Recognition of a bacterial YchJ-like domain by a helical minibinder

A surface rich in arginine poses a mixed chemical problem. Each arginine ends in a charged group that needs water or a polar partner, yet its stem and flat faces can also pack against other side chains. The site considered here, on a bacterial YchJ-like middle NTF2-like domain-containing protein, set such arginines among aspartates and nonpolar residues.

Target sequence: MNVCPCGGVPAGASYEQCCGPALANDAWPETAEALMRSRYTAFALGAEDHLFRTWHPGTRPADTTVDPDTRWAGLQVDSVAAGGPEDEHGIVEFTAHHVTAGRPGSMHEISEFARRAGRWMYVGPAAC

Starting binder sequence: NIIKKIFKKILDAIESIVFILVDYLFKKFGPKNKKARKIERALLKIYSKIYKYLEKIKDYLLKKVNQ

Predicted structure:
Amino acid sequence: MNVCPCGGVPAGASYEQCCGPALANDAWPETAEALMRSRYTAFALGAEDHLFRTWHPGTRPADTTVDPDTRWAGLQVDSVAAGGPEDEHGIVEFTAHHVTAGRPGSMHEISEFARRAGRWMYVGPAAC
Amino acid sequence: NIIKKIFKKILDAIESIVFILVDYLFKKFGPKNKKARKIERALLKIYSKIYKYLEKIKDYLLKKVNQ
């Protein structure tokens, strides 16, 4: 049993119980947090299609690539504002831990999400 | 503002059509079909270009109206 790379919801849940359906394109994440966790797992597993599909059309890069020199080593969701199943916007603050070229590091972001046509999408870092 | 309202309606309509097509594609071929995923990527690339272009036109028109 492999714990989901995102840590799982509930905590310790397997990949198959947590982010697996989203990455397999079997189900779209129902909340901004669930989308954010699925995108973290996509970065950890190199699932570039999932990253491209879930990016807001106004902010989507031309290509989505995962840095092969970065290994993601843990995720902490620091806060969530809105982003529920019936909301149109959500903010998720997280800290992601990584090892890049043998060096430990972390990334902190306050991320903006928007629900478009019933689907949560990543917009980008929140202003300010 | 009527310009913002019109462009929002246009973009919402286009987005709805895109996802109707994607949902149909995956219903027909399955969500794991490689050809269907390739077509989805192409549709999303086109939609992103249309989205950004229409936003650019909207911004131009808003600027011109304010002159």

All structures and binding outcomes were computed predictions, and none was tested by experiment.

The 67-residue binder had two helices joined by a loop. The first helix lay against target Arg116, Arg119 and Met121, the loop met target Asn25, and the second helix ran along the target from Asp49 to Arg60. Each round made swaps in the baseline, meaning the best binder so far, beginning with this one.

Round 1. Aspartate was put in place of Leu44, and glutamate in place of Tyr47. The leucine had rested on target Arg53 and made a backbone hydrogen bond with Arg60, while the tyrosine had touched target Pro57 and hydrogen-bonded to Arg116. Per the model, the swaps probably impaired recognition severely, and they were dropped. No reliable binding arrangement emerged. Acids might seem suited to nearby arginines, but their charge apparently could not make up for the lost packing.

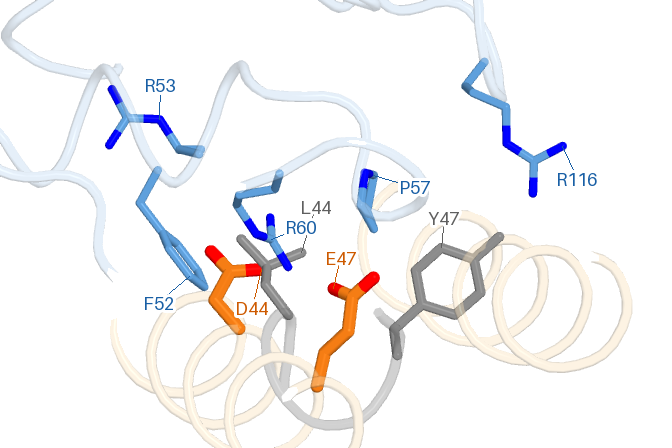
Aspartate in place of Leu44 and glutamate in place of Tyr47, with old side chains gray, new ones orange, and target residues, including Arg53, Pro57 and Arg116, blue. Only one of the repeated predictions is pictured each time, with dashes for its possible hydrogen bonds; some don't hold up in repeat predictions, and the text doesn't count them.

Round 2. The same positions, with the same original contacts, received arginine in place of Leu44 and phenylalanine in place of Tyr47. Compared with the baseline, this produced far looser predicted binding, and neither swap was kept. Again the binder could not be placed with confidence. A positive charge beside target Arg53 and Arg60 was a plausible cause, although the missing tyrosine hydroxyl may also have mattered.

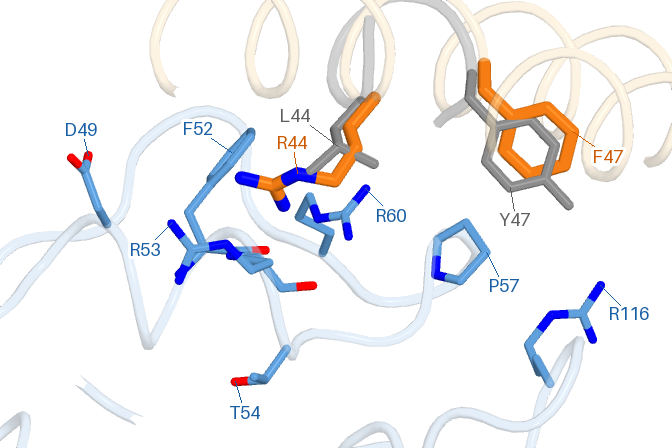
Arginine in place of Leu44 and phenylalanine in place of Tyr47, laid onto the earlier pose near target Arg53, Pro57 and Arg60.

Round 3. Asparagine went in place of Phe19, which had lain against target Arg119 and Met121, and valine in place of Pro31, which had touched target Asn25 from the loop. According to the prediction, the binder became better at holding the target, and this variant became the baseline. Asn19 still touched target Arg119 and now hydrogen-bonded to it, while Val31 kept the loop contact. Binder Glu40 stopped packing against target Arg53. An amide may have suited the arginine better than a ring did, but neither swap was tested alone.

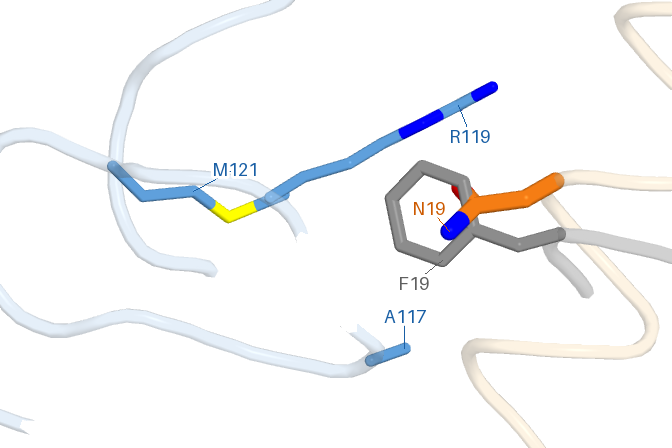
Asparagine in place of Phe19, beside target Ala117, Arg119 and Met121.

Round 4. Glutamine was tried in place of Asp23, the salt-bridge partner of target Arg119, with tyrosine in place of Ser48, which had hydrogen-bonded to target Arg60 and the Pro57 backbone. The model indicated greatly impaired binding, so the baseline stood. No dependable complex was found. A large ring may not have fitted where serine sat, and neutralizing position 23 could have added to the cost.

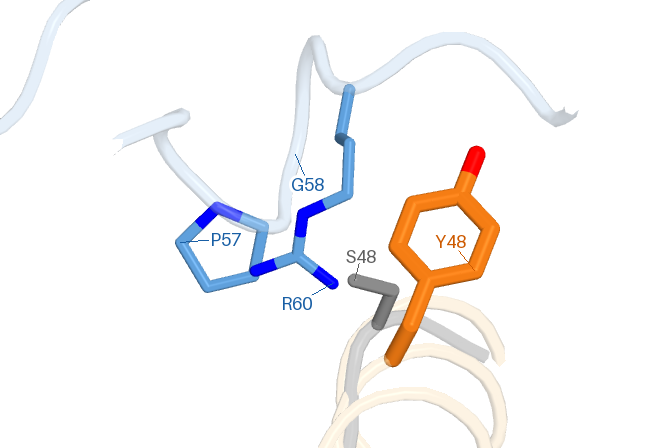
Tyrosine in place of Ser48, beside target Pro57, Gly58 and Arg60.

Round 5. Asparagine stood in place of Glu15, and tryptophan in place of Arg41. The glutamate had paired with target Arg116; the arginine had paired with target Asp49 and leaned on Phe52. The variant was expected to bind less tightly than the baseline and was set aside. The binder adopted a different pose, with Asn15 hydrogen-bonded to target Arg60 and Trp41 against target Asp49 and Arg53. Removing charge pairs from both helices perhaps freed it to shift.

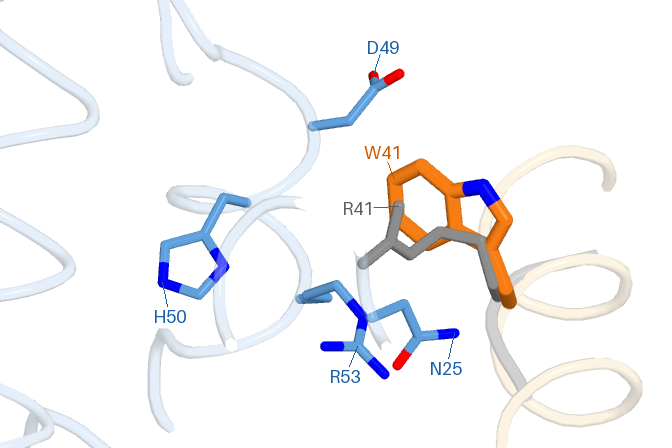
Tryptophan in place of Arg41 near target Asp49 and Arg53, with the old binder laid onto the new pose.

Round 6. Histidine was put in place of Arg37, by now salt-bridged to target Asp49, and aspartate in place of Tyr51, which had covered target His56, Pro57, Gly58 and Arg116. Per the model, recognition probably suffered greatly, and the baseline was retained. There was no trustworthy pose to inspect, but a short acid seemed a poor substitute for a broad ring lying on the target's loop.

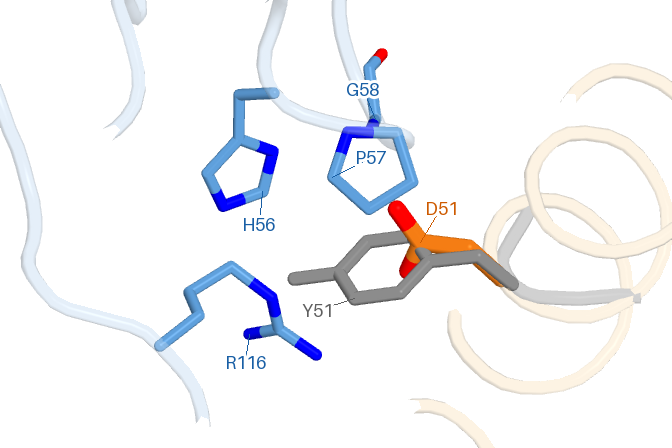
Aspartate in place of Tyr51, laid onto the earlier pose beside target His56, Pro57 and Gly58.

Round 7. The same salt bridge and ring contacts were altered by glutamate in place of Arg37 and glutamine in place of Tyr51. Against the baseline, the pair gave much looser computed binding and was discarded. The binder again lacked a credible placement. Repulsion from target Asp49 was possible, though loss of the aromatic ring offered an explanation shared with the preceding round.

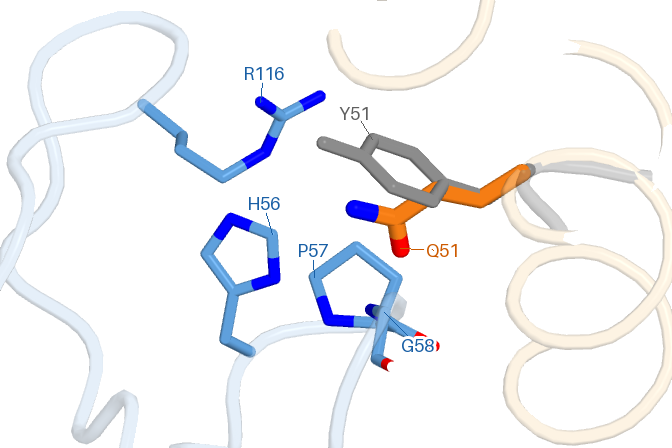
Glutamine in place of Tyr51, laid onto the earlier pose beside target His56, Pro57 and Gly58.

Round 8. Glutamine went in place of Glu15, and alanine in place of Glu40, removing acids that had paired with target Arg116 and Arg53, respectively. According to the prediction, the swaps made the binder better at holding the target, and both entered the baseline. Gln15 lay against target Arg116 and Ala117, whereas Ala40 made no lasting contact. Binder Asp23 and Phe26 gained contacts with target Asn25, binder Val31 moved to target Ala24, and binder Asn19 lost its hydrogen bond. This resettling may have outweighed the lost salt bridges.

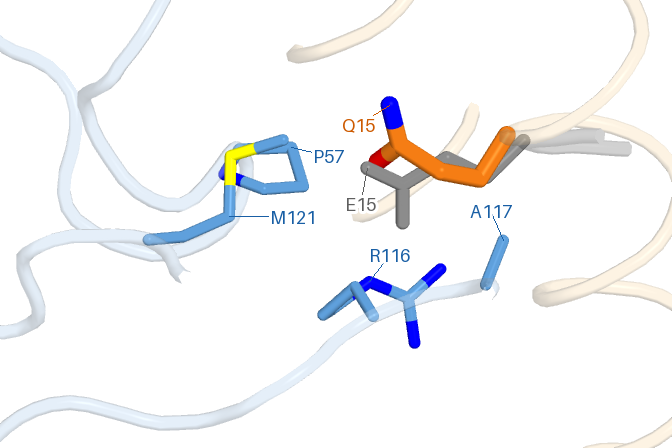
Glutamine in place of Glu15, beside target Arg116 and Ala117.

Round 9. Methionine was tried in place of Asp12, which had formed a salt bridge with target Arg116, and tryptophan in place of Gln15, which had touched target Arg116 and Ala117. The model reported impaired binding, and the baseline stayed. Both new side chains packed against target Arg116, and Trp15 also reached target Met121. Binder Leu44 lost its packing with target Arg60, and binder Lys45 its bridge to target Asp63. The added nonpolar surface apparently did not repay these losses and that of the acid.

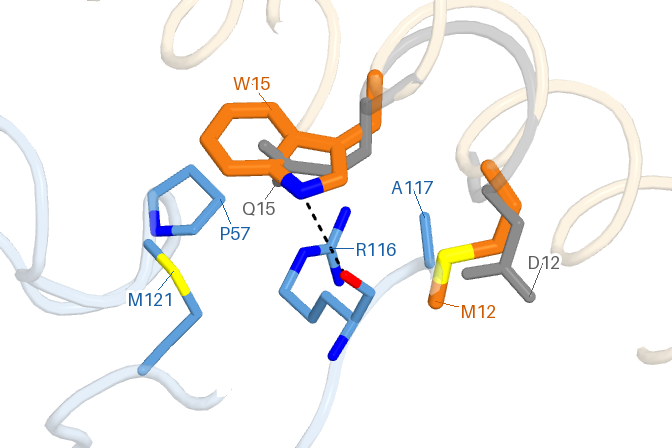
Tryptophan in place of Gln15 and methionine in place of Asp12, near target Arg116, Ala117 and Met121.

Round 10. Glutamate stood in place of Lys8, which had had no regular partner, and tyrosine in place of Phe26, which had rested on target Asn25 and Arg53. The variant was expected to bind more tightly than the baseline, and replaced it. Glu8 made a salt bridge and a backbone hydrogen bond with target Arg116, while Tyr26 preserved the ring's contacts. Binder Asp12 now touched target Ala117 and hydrogen-bonded to its backbone. The new contacts pointed toward the charge reversal, although its effect could not be separated from the tyrosine's.

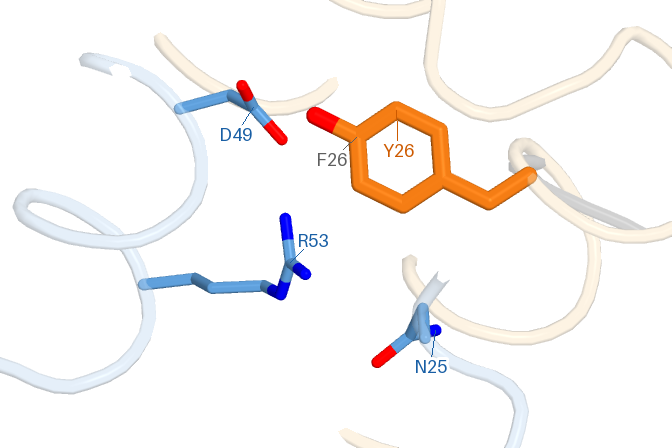
Tyrosine in place of Phe26, beside target Asn25, Asp49 and Arg53.

Round 11. Lysine was put in place of both Ala42 and Tyr60, second-helix residues with no persistent hold on the target. Per the model, the swaps probably left recognition intact, and the baseline was unchanged. Neither lysine found a steady partner, presumably because both lay outside the interface.

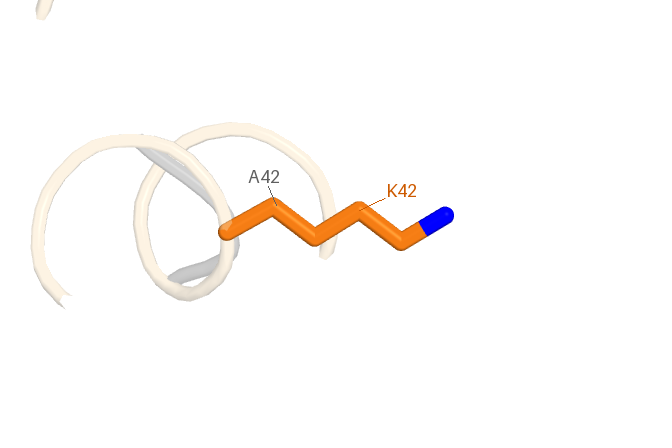
Lysine in place of Ala42, with no target residue close enough to be drawn.

Round 12. Aspartate went in place of Ser48, still hydrogen-bonded to target Pro57 and Arg60, and phenylalanine in place of Tyr53, which had made no stable contact. Compared with the baseline, the pair produced roughly equivalent predicted binding and was not adopted. Asp48 touched both of the serine's partners and formed a salt bridge with target Arg60. That gain may have been offset as binder Leu44 lost its backbone hydrogen bond and binder Tyr51 its contact with target Arg116.

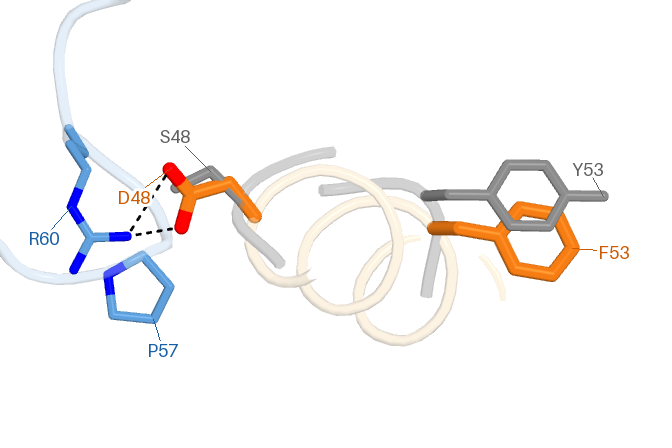
Aspartate in place of Ser48 and phenylalanine in place of Tyr53, with target Pro57 and Arg60.

Round 13. Aspartate in place of Ser48 returned, now with alanine in place of Ser16, which had only grazed target Ala117. According to the prediction, the binder was essentially no better or worse at holding the target, so the baseline remained. Ala16 stayed equally peripheral. Asp48 made the same salt bridge, the same losses recurred, and binder Glu8 also lost its backbone hydrogen bond. Position 48 seemed to accept either small polar residue.

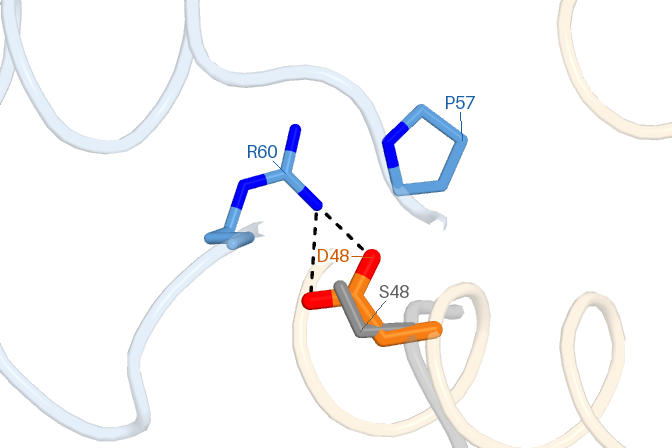
Aspartate in place of Ser48, beside target Pro57 and Arg60.

Round 14. Tyrosine was tried in place of Gln15, the neighbor of target Arg116 and Ala117, and glutamate in place of Arg37, the partner of target Asp49. The model indicated largely unaltered binding, and neither swap was carried forward. Tyr15 extended its reach to target Pro57 and Met121, while Glu37 sat against the like charge of target Asp49. Binder Glu8, Leu44 and Tyr51 gave up some contact, so gains and losses may have canceled. Tolerance of Glu37 here suggested that losing Tyr51 had been the larger problem in round 7.

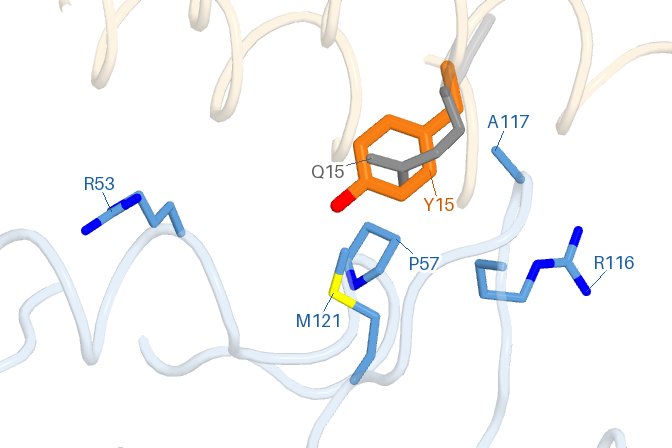
Tyrosine in place of Gln15, among target Pro57, Arg116, Ala117 and Met121.

Round 15. Isoleucine stood in place of Glu8, and arginine in place of Asp12. Both acids had paired with target Arg116, and the aspartate had also engaged target Ala117. The variant was expected to bind less tightly than the baseline and was dropped. Ile8 had no steady partner, and Arg12 merely rested on target Ala117. Binder Gln15 and Tyr47 gained hydrogen bonds to target Arg116, but these apparently could not replace the negative charge around it.

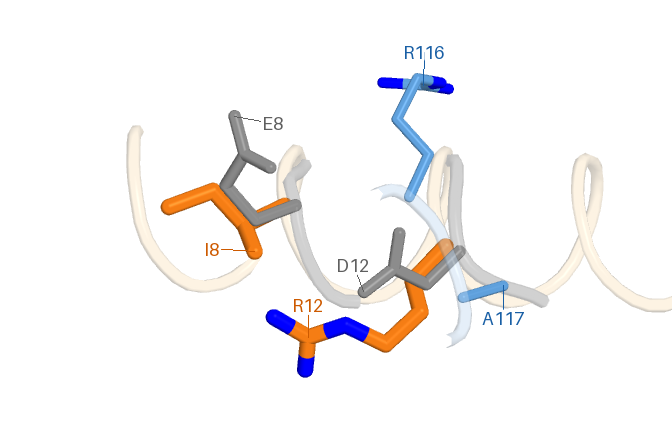
Arginine in place of Asp12 and isoleucine in place of Glu8, near target Arg116 and Ala117.

Round 16. Tryptophan was put in place of both Glu8, the partner of target Arg116, and Leu44, which had nestled among target Phe52, Arg53 and Arg60. Per the model, this probably impaired recognition, and the baseline held. Trp8 offered target Arg116 only packing, and Trp44 lost touch with target Arg60. Binder Gln15 and Tyr26 gained hydrogen bonds, but binder Arg37 lost its salt bridge. The missing acid, excess bulk at position 44, or both could have been responsible.

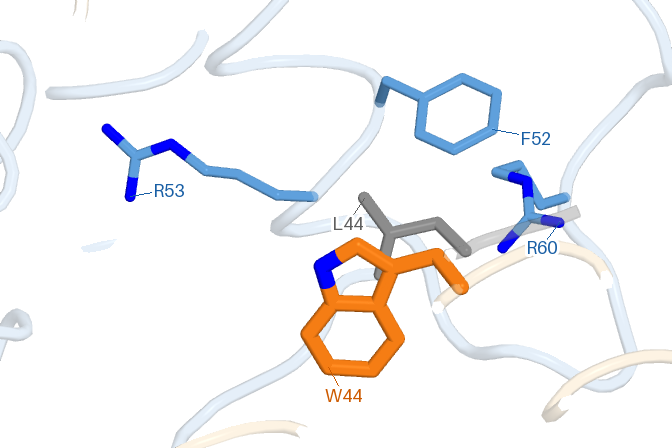
Tryptophan in place of Leu44, beside target Phe52, Arg53 and Arg60.

Round 17. Proline went in place of Asp23, which had linked target Asn25 and Arg119, and lysine in place of Arg41, which had lain on target Phe52 and now paired with Asp63. Relative to the baseline, the swaps produced far looser modeled binding and were rejected. No convincing pose remained. Proline probably disturbed the first helix as well as removing an acid, and lysine may have imitated arginine's flat end group poorly.

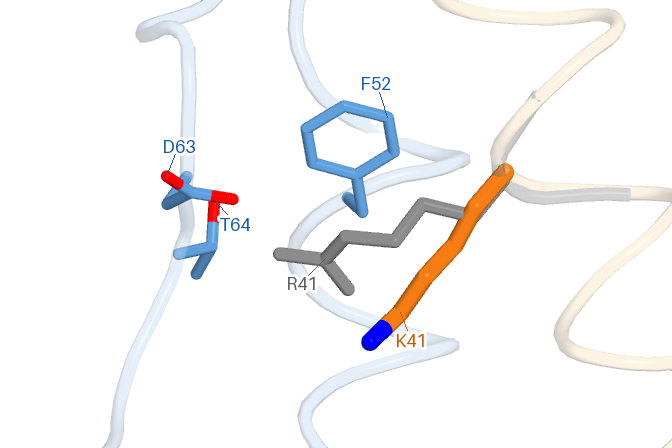
Lysine in place of Arg41, laid onto the earlier pose near target Phe52, Asp63 and Thr64.

Round 18. Leucine was tried in place of Gln15, beside target Arg116 and Ala117, and phenylalanine in place of Leu44, beside target Phe52, Arg53 and Arg60. According to the prediction, the binder became worse at holding the target, and the baseline was kept. Leu15 added contact with target Met121, while Phe44 retained the backbone hydrogen bond to target Arg60 but no longer packed against it. Binder Glu8 and Asp12 lost hydrogen bonds. As with tryptophan, a ring at position 44 may have fitted less well than leucine, though the companion swap could also have contributed.

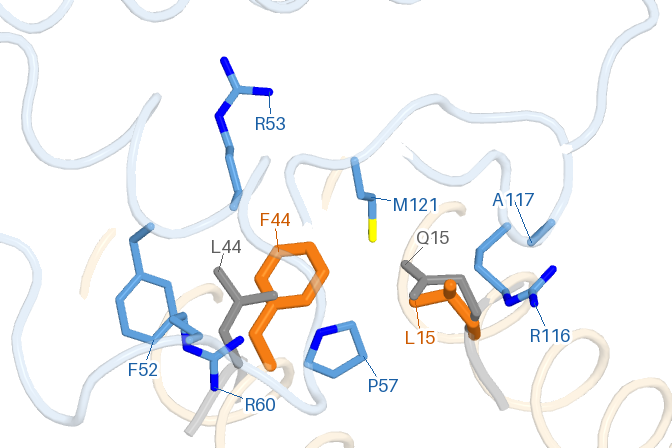
Phenylalanine in place of Leu44 and leucine in place of Gln15, with target Phe52, Arg53, Arg60, Arg116 and Met121.

Round 19. Tryptophan stood in place of Val31, which had touched target Ala24, and lysine in place of Tyr51, which had covered target His56, Pro57, Gly58 and Arg116. The model reported severely impaired binding, and the swaps were discarded. In an altered pose, Trp31 met target His56, Ala114 and Val123, while Lys51 only brushed target Asp87. Losing the tyrosine probably removed an anchor, and the tryptophan may have encouraged the relocation.

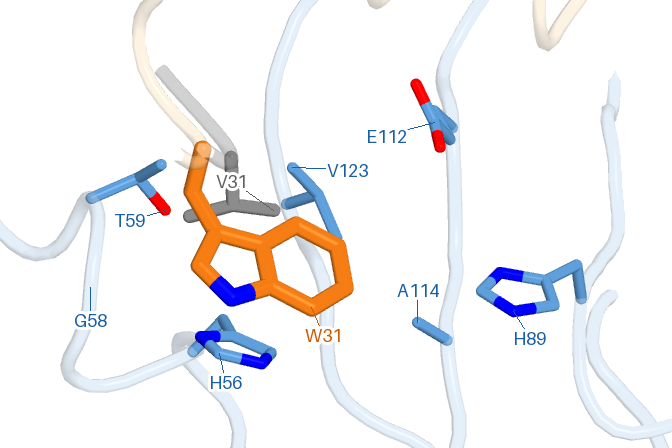
Tryptophan in place of Val31 near target His56, Ala114 and Val123, with the old binder laid onto the new pose.

The best design overall was the baseline from round 10, carrying Glu8, Gln15, Asn19, Tyr26, Val31 and Ala40. It was predicted to bind far better than the starting design, and its interface was modeled with confidence.

Final binder sequence: NIIKKIFEKILDAIQSIVNILVDYLYKKFGVKNKKARKIARALLKIYSKIYKYLEKIKDYLLKKVNQ

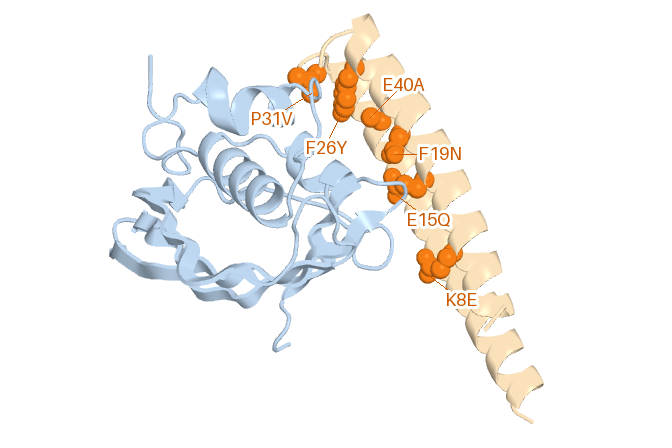
The whole final complex, with the target pale blue, the binder pale orange, and side chains that differ from the start as orange spheres.

On the first helix, the predictions favored an acidic and polar face: acids at binder positions 8 and 12 around target Arg116, glutamine at 15 beside them, and asparagine at 19 with aspartate at 23 against target Arg119. An aromatic ring at binder position 26 and valine at 31 covered target Asn25 and Ala24.

On the second helix, they favored close fit: leucine at 44 among target Phe52, Arg53 and Arg60, a small polar residue at 48, and tyrosines at 47 and 51 over the target's Pro57 loop. Binder Arg41 and Lys45 supplied long basic side chains that lay on target Phe52 and paired with Asp63, whereas the salt bridges from binder positions 37 and 40 appeared dispensable.

Because swaps came in pairs, these assignments remained inferences. Within that limit, the predictions argued against removing the acids at 8, 12 or 23, introducing charge or a ring at 44, crowding 48, trading Tyr51 for a nonaromatic polar residue, or placing proline within the first helix. Larger side chains at 15 reached more of the target, but no variant carrying one improved predicted binding.